The target is a toxin from Bacteroidota.

Target sequence: MVSYKFTKEAILDLSEIWNYTIETWSEKQADKYYGLIINECNLLAKSPELGRSYFEVYPGLFGQKIAKHIIFYRRLDHSTIEIARILHEIRDLNNELNPTKQ

Starting binder sequence: MSKEEFLEAVLEAADNGELSEEVIEKLEDPESPEGKRLLEALKEVFEKMGVYLSFKDPISAWKFLKKILKNPKFFLKFIKKQ

In silico complex, binder last:
């Protein structure tokens, strides 16, 4: 049995993605993109090896690109991953994951 | 009213623009009675969804409450989806 759970930070990331997509496109596109992200989270829970290593950022961190975002996750135990952040690949990555961020 | 009903009522009021700036500031304040009530409701509802909320200090809680109230439509969908 495999599962995933969100951190509170990842939930906030999702809310920002959803709102941005509504403001730029539509609620229907926002719901579709939300579903795309959720489906990828389910896939990563089943096959956590699909993501690439981001160990240079944090020990044990993996990332999986989906559309314009990267789903960052860690293994919590043998059957569970934790979705730590969902960040835009260009806009967010350096500022949100840098431990020395100003 | 239940914690879930309170949370939904607050989010609906925020979505409809029915909360004054003064009320929003109190709801965002995790040390106020209003903010404590909102945090307790969020913790209960999110725990049922498998998301455990903890905050190291009041500033972290304030930032979380602020983001909740700035995104009421998303959080209404998120909590009702489960």
């Amino acid at each position: 049995m495999v599962s995933y759970k969100f951190t509170k930070e990842a939930i906030l990331d999702l809310s920002e993605i959803w709102n941005y997509t509504i403001e730029t496109w539509s609620e229907k596109q926002a719901d579709k993109y939300y579903g795309l992200i959720i489906n990828e989270c389910n896939l990563l829970a089943k096959s956590p090896e699909l993501g690439r290593s981001y160990f240079e950022v944090y020990p044990g961190l993996f990332g999986q690109k989906i559309a314009k975002h990267i789903i960052f996750y860690r293994r919590l135990d043998h059957s569970t991953i934790e979705i730590a952040r969902i960040l835009h690949e260009i806009r967010d990555l350096n500022n949100e994951l840098n431990p020395t961020k100003q | 009213m239940s914690k879930e009903e309170f949370l939904e009522a607050v989010l609906e009021a925020a979505d409809n623009g029915e909360l004054s700036e003064e009320v929003i500031e109190k709801l965002e304040d995790p040390e106020s009675p209003e903010g404590k009530r909102l945090l307790e409701a969020l913790k209960e509802v999110f725990e049922k969804m498998g998301v455990y909320l903890s905050f190291k200090d009041p500033i972290s809680a304030w930032k979380f409450l602020k983001k909740i109230l700035k995104n009421p439509k998303f959080f209404l969908k998120f909590i009702k989806k489960q």

All structures and binding outcomes below were predicted by computation, and none was measured.

## Variant 1: V51A and S54L

Once V51A and S54L were in the sequence, predicted affinity was lower. Both mutations lay in a binder loop. A51 still touched target I11, as valine had, and the backbone at position 54 kept its hydrogen bond to target K8. The smaller alanine may have covered I11 less well, but the contacts did not explain the decline. The starting design remained the running best.

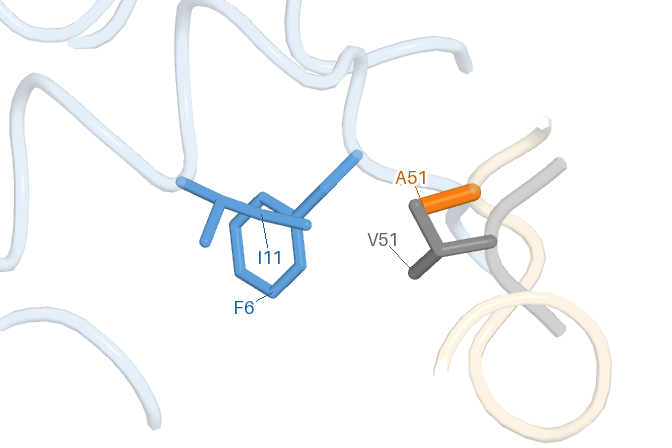
V51A near target F6 and I11, with the old side chain in gray, the new one in orange and target residues in blue. Dashes in these pictures mark polar contacts in a single prediction; the text goes by what most predictions agree on, which may be fewer bonds.

## Variant 2: Y52I

The sequence containing Y52I was predicted to bind the target much more tightly. The tyrosine in this loop had made no consistent contact with the target. Isoleucine lay against target K5 and formed a backbone-to-backbone hydrogen bond with target F6, and binder G50 and V51 also engaged F6. Farther along, binder F74 took over from F75 in touching target I11.

Target K5 and F6 belong to a strand. Since β-branched residues favor an extended backbone, isoleucine may have helped the loop pair with it. Y52I was carried forward.

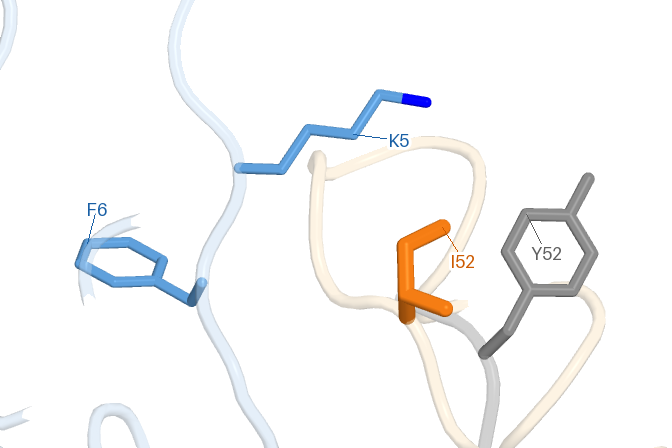
Y52I with target K5 and F6.

## Variant 3: F64Y and N71S

Swapping in F64Y and N71S gave a stronger binder in the prediction. In the binder's fourth helix, Y64 kept the phenylalanine's contacts with target K8 and L12, while its added hydroxyl allowed a hydrogen bond to the K8 backbone. In the following loop, S71 preserved the asparagine's hydrogen bond to target N19.

Binder F46 and F75 regained contact with target I11, although G50 and I52 lost their backbone bonds to target F6. The new tyrosine bond was a plausible source of the gain, but neither mutation was tested alone. Both joined the running best.

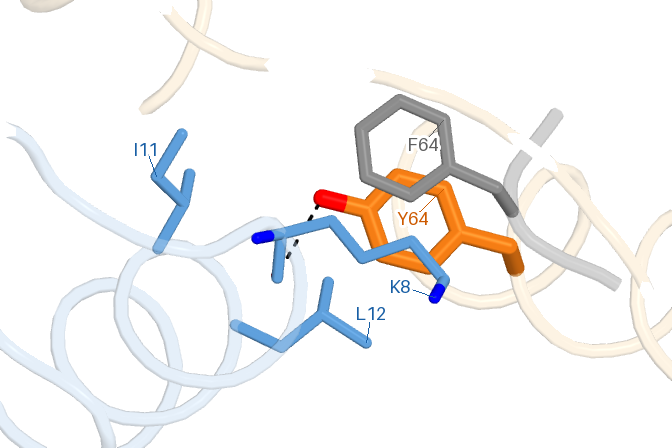
F64Y with target K8, I11 and L12.

## Variant 4: G50N, S54N, K73V and F75Y

The variant with G50N, S54N, K73V and F75Y was compared with the running best, and its predicted binding was judged far worse. No reliable bound arrangement emerged, so only the former contacts could be read. In the binder's fifth helix, K73 had rested on target W18 and formed a salt bridge with target E27, which valine could not do. F75 had covered target I11 and S15, where an extra hydroxyl might have been hard to accommodate. The loop mutations could also have contributed, and the variant was dropped.

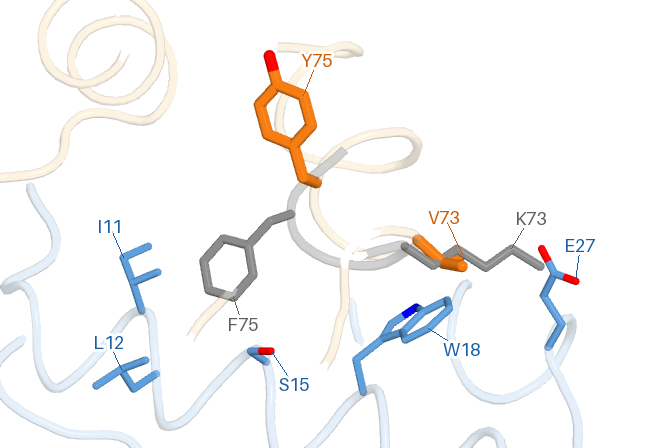
K73V and F75Y with target I11, L12, S15, W18 and E27.

## Variant 5: F74L

The predicted effect of F74L on affinity was detrimental. Binder F74, in the fifth helix, lay across target L14, S15, W18 and Y34, and leucine reached the same residues. Nearby, binder K77 lost its salt bridge to target E27 and binder K81 left target Y34, though S71 gained a hydrogen bond to target S15. A broad, flat ring probably filled this partly aromatic surface better than a smaller aliphatic side chain. F74 was retained.

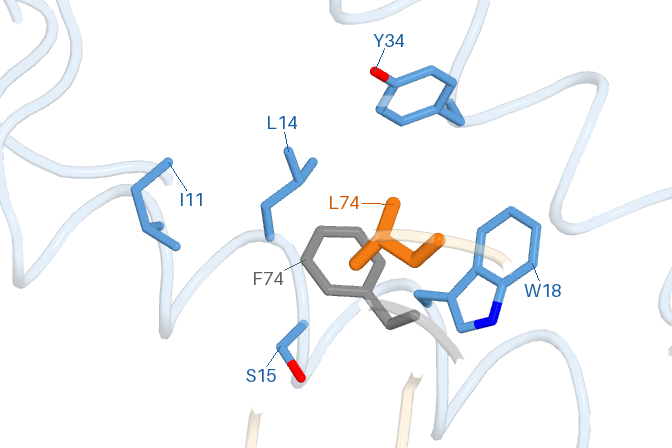
F74L with target I11, L14, S15, W18 and Y34.

## Variant 6: F46M, K73F, F74G and F75A

Under F46M, K73F, F74G and F75A, predicted binding was far worse, and the binder could not be placed with confidence. The mutations stripped the rings from binder positions 46 and 75, which had met target I11, and from position 74 beside target W18. They also removed the charge that had paired with target E27. Losing so much hydrophobic surface, with a helix-weakening glycine added, was a likely cause. None was kept.

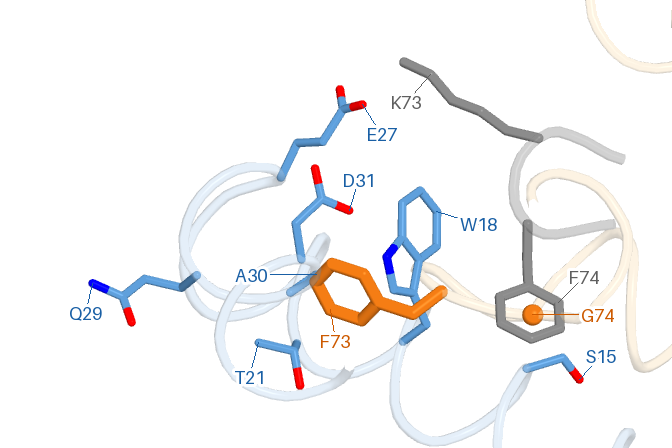
F74G and K73F, laid onto the earlier design's pose, with target S15, W18, T21, E27, Q29, A30 and D31.

## Variant 7: L53A, S60E, K73R and K80R

With L53A, S60E, K73R and K80R in the sequence, predicted affinity was higher. S60, in the binder's fourth helix, had made no lasting target contact. Glutamate there reached target K8 and formed a salt bridge, despite lying near the like charge of target E9. A53 still touched target K8, R73 kept the lysine's contacts with target W18 and E27, and position 80 stayed clear of the target.

Binder I52 also recovered its contacts with target K5 and F6 and added one with T7. Either the new charge pair or the better-seated loop could have helped. All four mutations entered the running best.

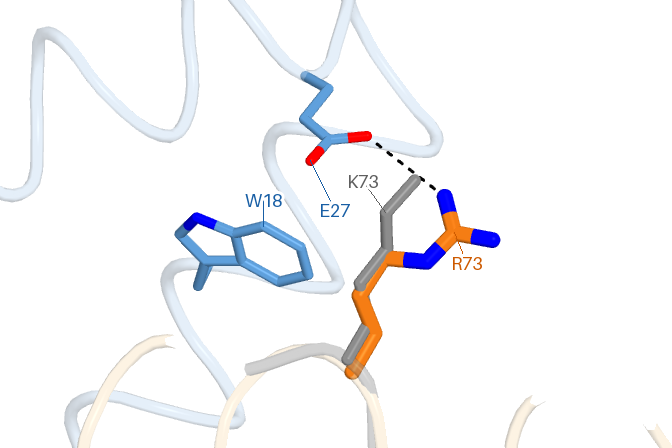
K73R with target W18 and E27.

## Variant 8: G50A, A53G, Y64E and F74Q

The sequence containing G50A, A53G, Y64E and F74Q was predicted to bind far more loosely, and yielded no dependable complex. Polar side chains replaced both the binder ring against target K8 and L12 and the one against target L14, W18 and Y34. This probably left nonpolar target surface poorly covered, while moving a glycine may have altered the loop. The running best stood.

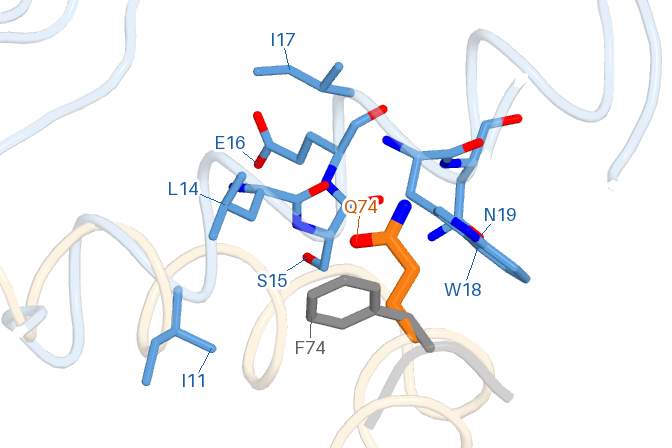
F74Q, laid onto the earlier design's pose, with target I11, L14, S15, E16, I17, W18 and N19.

## Variant 9: A53M, S54N, F55Q and F75M

Swapping in A53M, S54N, F55Q and F75M left a much weaker binder in the prediction, and shifted its position on the target. M53 still met target K8, but N54 lost the backbone bond to it, and Q55 only grazed the side chain that F55 had rested against. M75 kept target I11 while losing L12 and S15. The salt bridge from binder K67 to target E16 also disappeared. The two rings may have helped hold the binder in register, and the variant was set aside.

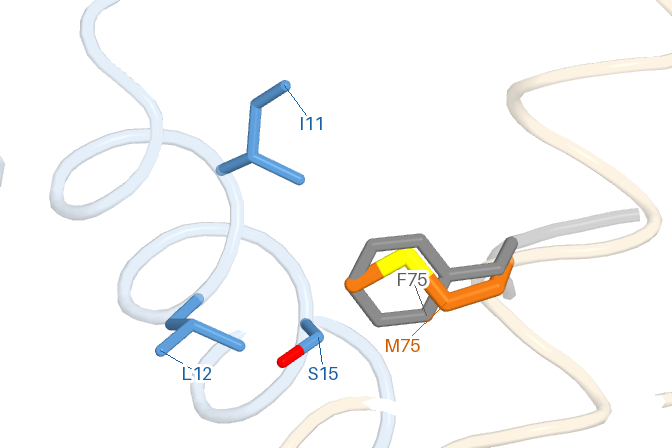
F75M with target I11, L12 and S15.

## Variant 10: A53S, F74L, K77L and F78L

When the variant with A53S, F74L, K77L and F78L was set against the running best, its predicted binding was judged far worse. L77 stayed on target W18 but could not replace the lysine's salt bridges to target E27 and D31, although binder R73 picked up D31. L78 exchanged target I11 for Y34, S53 nearly left target K8, and L74 kept the same neighbors. F74L had already been unfavorable alone, and the other mutations presumably added to that cost. None was adopted.

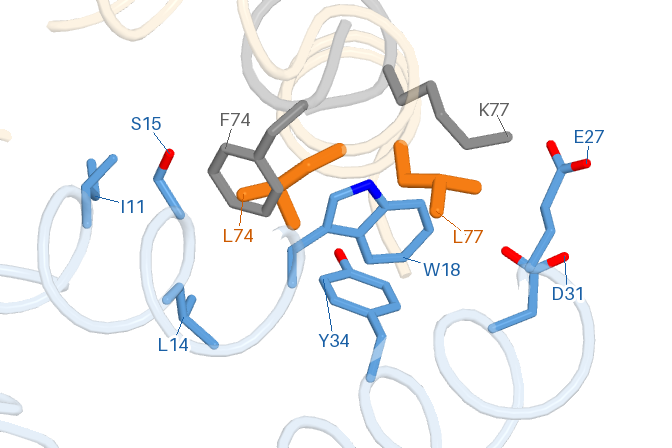
F74L and K77L with target I11, L14, S15, W18, E27, D31 and Y34.

## Variant 11: F46M, E60S, F74V and K77Y

The predicted effect of F46M, E60S, F74V and K77Y was strongly detrimental. M46 no longer reached target I11, and S60 gave up the salt bridge to target K8. Y77 met target Y34 but lost W18, E27 and D31. V74 touched the same residues as phenylalanine, with much less surface to offer. Charge pairing and hydrophobic coverage both appeared to suffer, so no single cause stood out. The running best was unchanged.

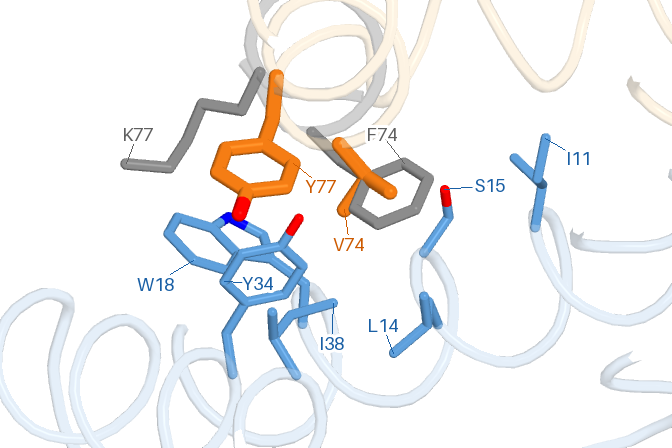
F74V and K77Y, with the old binder laid onto the new pose, beside target I11, L14, S15, W18, Y34 and I38.

## Variant 12: K26I

Under K26I, predicted binding was far worse. Neither side chain at this position in the binder's second helix made a steady target contact. Even so, binder E60 stopped lying against target K8, K67 lost its bridge to target E16, and F75 withdrew from target L12. Direct contacts could not explain this, and an indirect effect on the binder's fold was one possibility. K26 was retained.

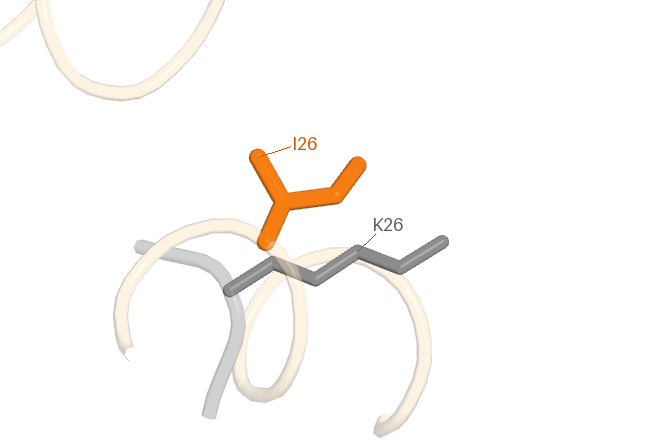
K26I, with no target residue close enough to be drawn.

## Variant 13: S54D

Once S54D was in the sequence, predicted affinity fell. The binder backbone still hydrogen-bonded to target K8, but the added negative charge made no salt bridge with that lysine. Binder I52 lost its side-chain contacts with target K5 and T7, and A53 left K8, while F78 gained target Y34. Aspartate seemed to unsettle the neighboring loop residues, and serine was kept.

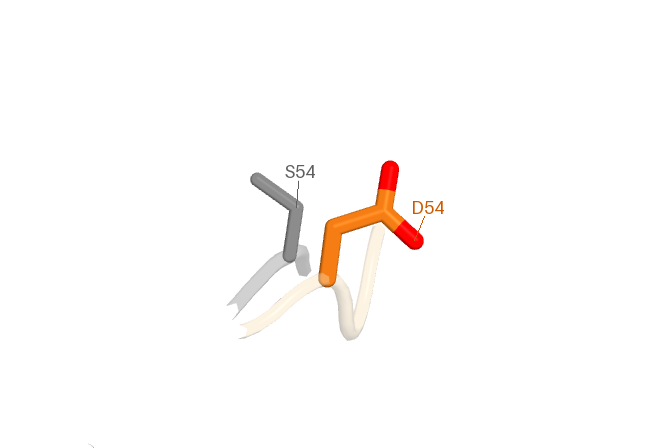
S54D, with no target residue close enough to be drawn.

## Variant 14: I52A and F75G

The sequence containing I52A and F75G was predicted to bind far more loosely. Binder I52 had touched target K5, T7 and E82 and made backbone bonds to F6 and K8, while binder F75 had covered target I11, L12 and S15. Neither replacement held any consistent contact. Alanine's loss of the backbone bonds fitted the idea that isoleucine positioned the loop, though the mutations' effects could not be separated. Both were discarded.

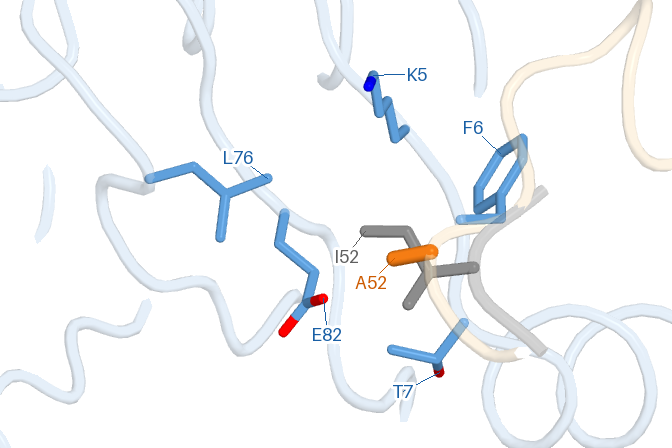
I52A with target K5, F6, T7, L76 and E82.

## Variant 15: I52T, S54K, Y64F and K81S

Swapping in I52T, S54K, Y64F and K81S produced a much weaker binder in the prediction. T52 only brushed target F6 and K8, without the backbone pairing. Threonine is also β-branched, so isoleucine's hydrophobic bulk may have mattered as well as its shape. F64 stayed against target K8 and L12 but lost the tyrosine's hydrogen bond. K54 kept its backbone bond to target K8 while adding a like charge, and position 81 remained marginal. The running best stood.

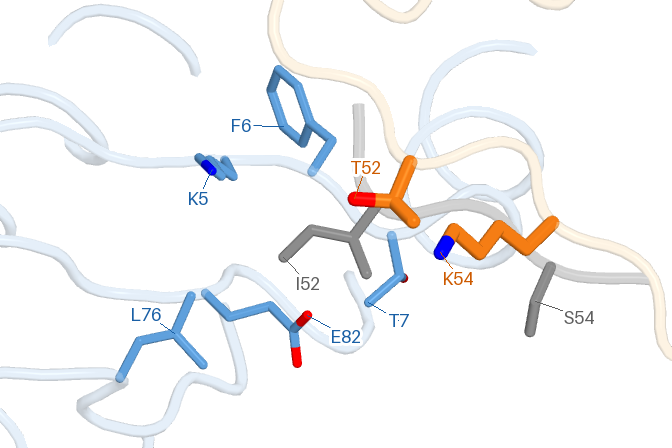
I52T and S54K with target K5, F6, T7, L76 and E82.

## Variant 16: K81S

The K81S variant was compared with the running best, and its predicted binding was judged about equivalent. Near the end of the binder's fifth helix, lysine and serine alike only skimmed target Y34. This suggested that the previous variant's decline came from its other mutations. K81 was retained.

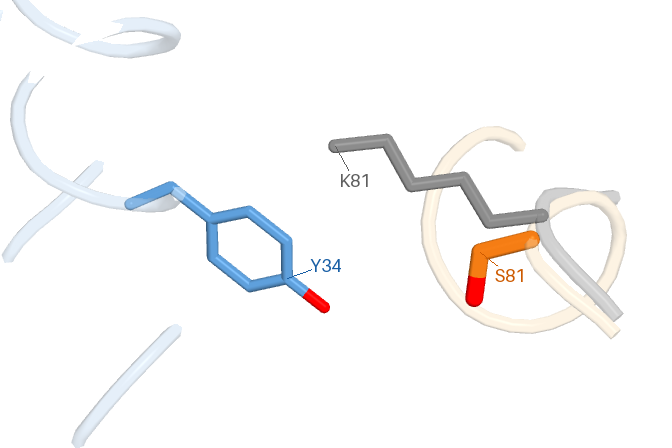
K81S with target Y34.

## The final design

Variant 7 was the overall best and was predicted to bind far better than the starting design. It carried Y52I, L53A, S60E, F64Y, N71S, K73R and K80R.

Final binder sequence: MSKEEFLEAVLEAADNGELSEEVIEKLEDPESPEGKRLLEALKEVFEKMGVIASFKDPIEAWKYLKKILKSPRFFLKFIRKQ

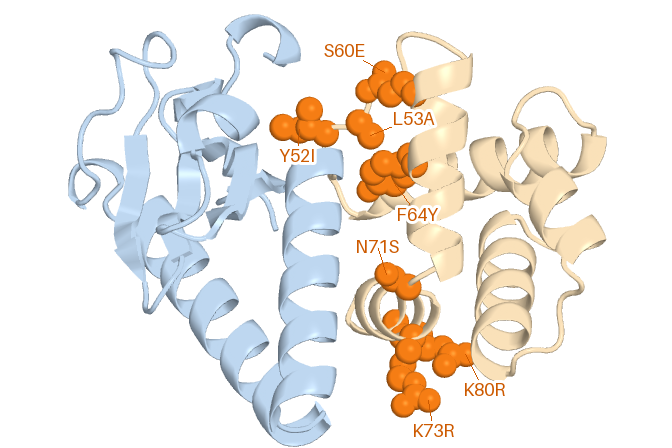
The final complex, with the target in pale blue, the binder in pale orange and side chains that differ from the start as orange spheres.

The predictions favored a hydrophobic center on the target's helical face. Phenylalanine at binder position 74 covered target L14, S15, W18 and Y34, and was preferred to leucine in a direct comparison. Binder F46, F75 and F78 gathered around target I11, and Y64 combined contact with target L12 and a hydrogen bond to the K8 backbone. Beside this center, the predictions favored isoleucine at binder position 52, pairing with the target strand around F6, and serine at 54.

Complementary polar groups lined the rim: binder E60 for target K8, K67 for E16, S71 for N19, and R73 and K77 for the acidic patch of E27 and D31. Support for these, and for the rings other than F74, came from contacts and combined mutations. The predictions argued against shrinking the central rings or making them polar, removing the rim charges, placing aspartate at 54, or replacing the distant binder K26 with isoleucine. Position 81 tolerated serine with little predicted effect.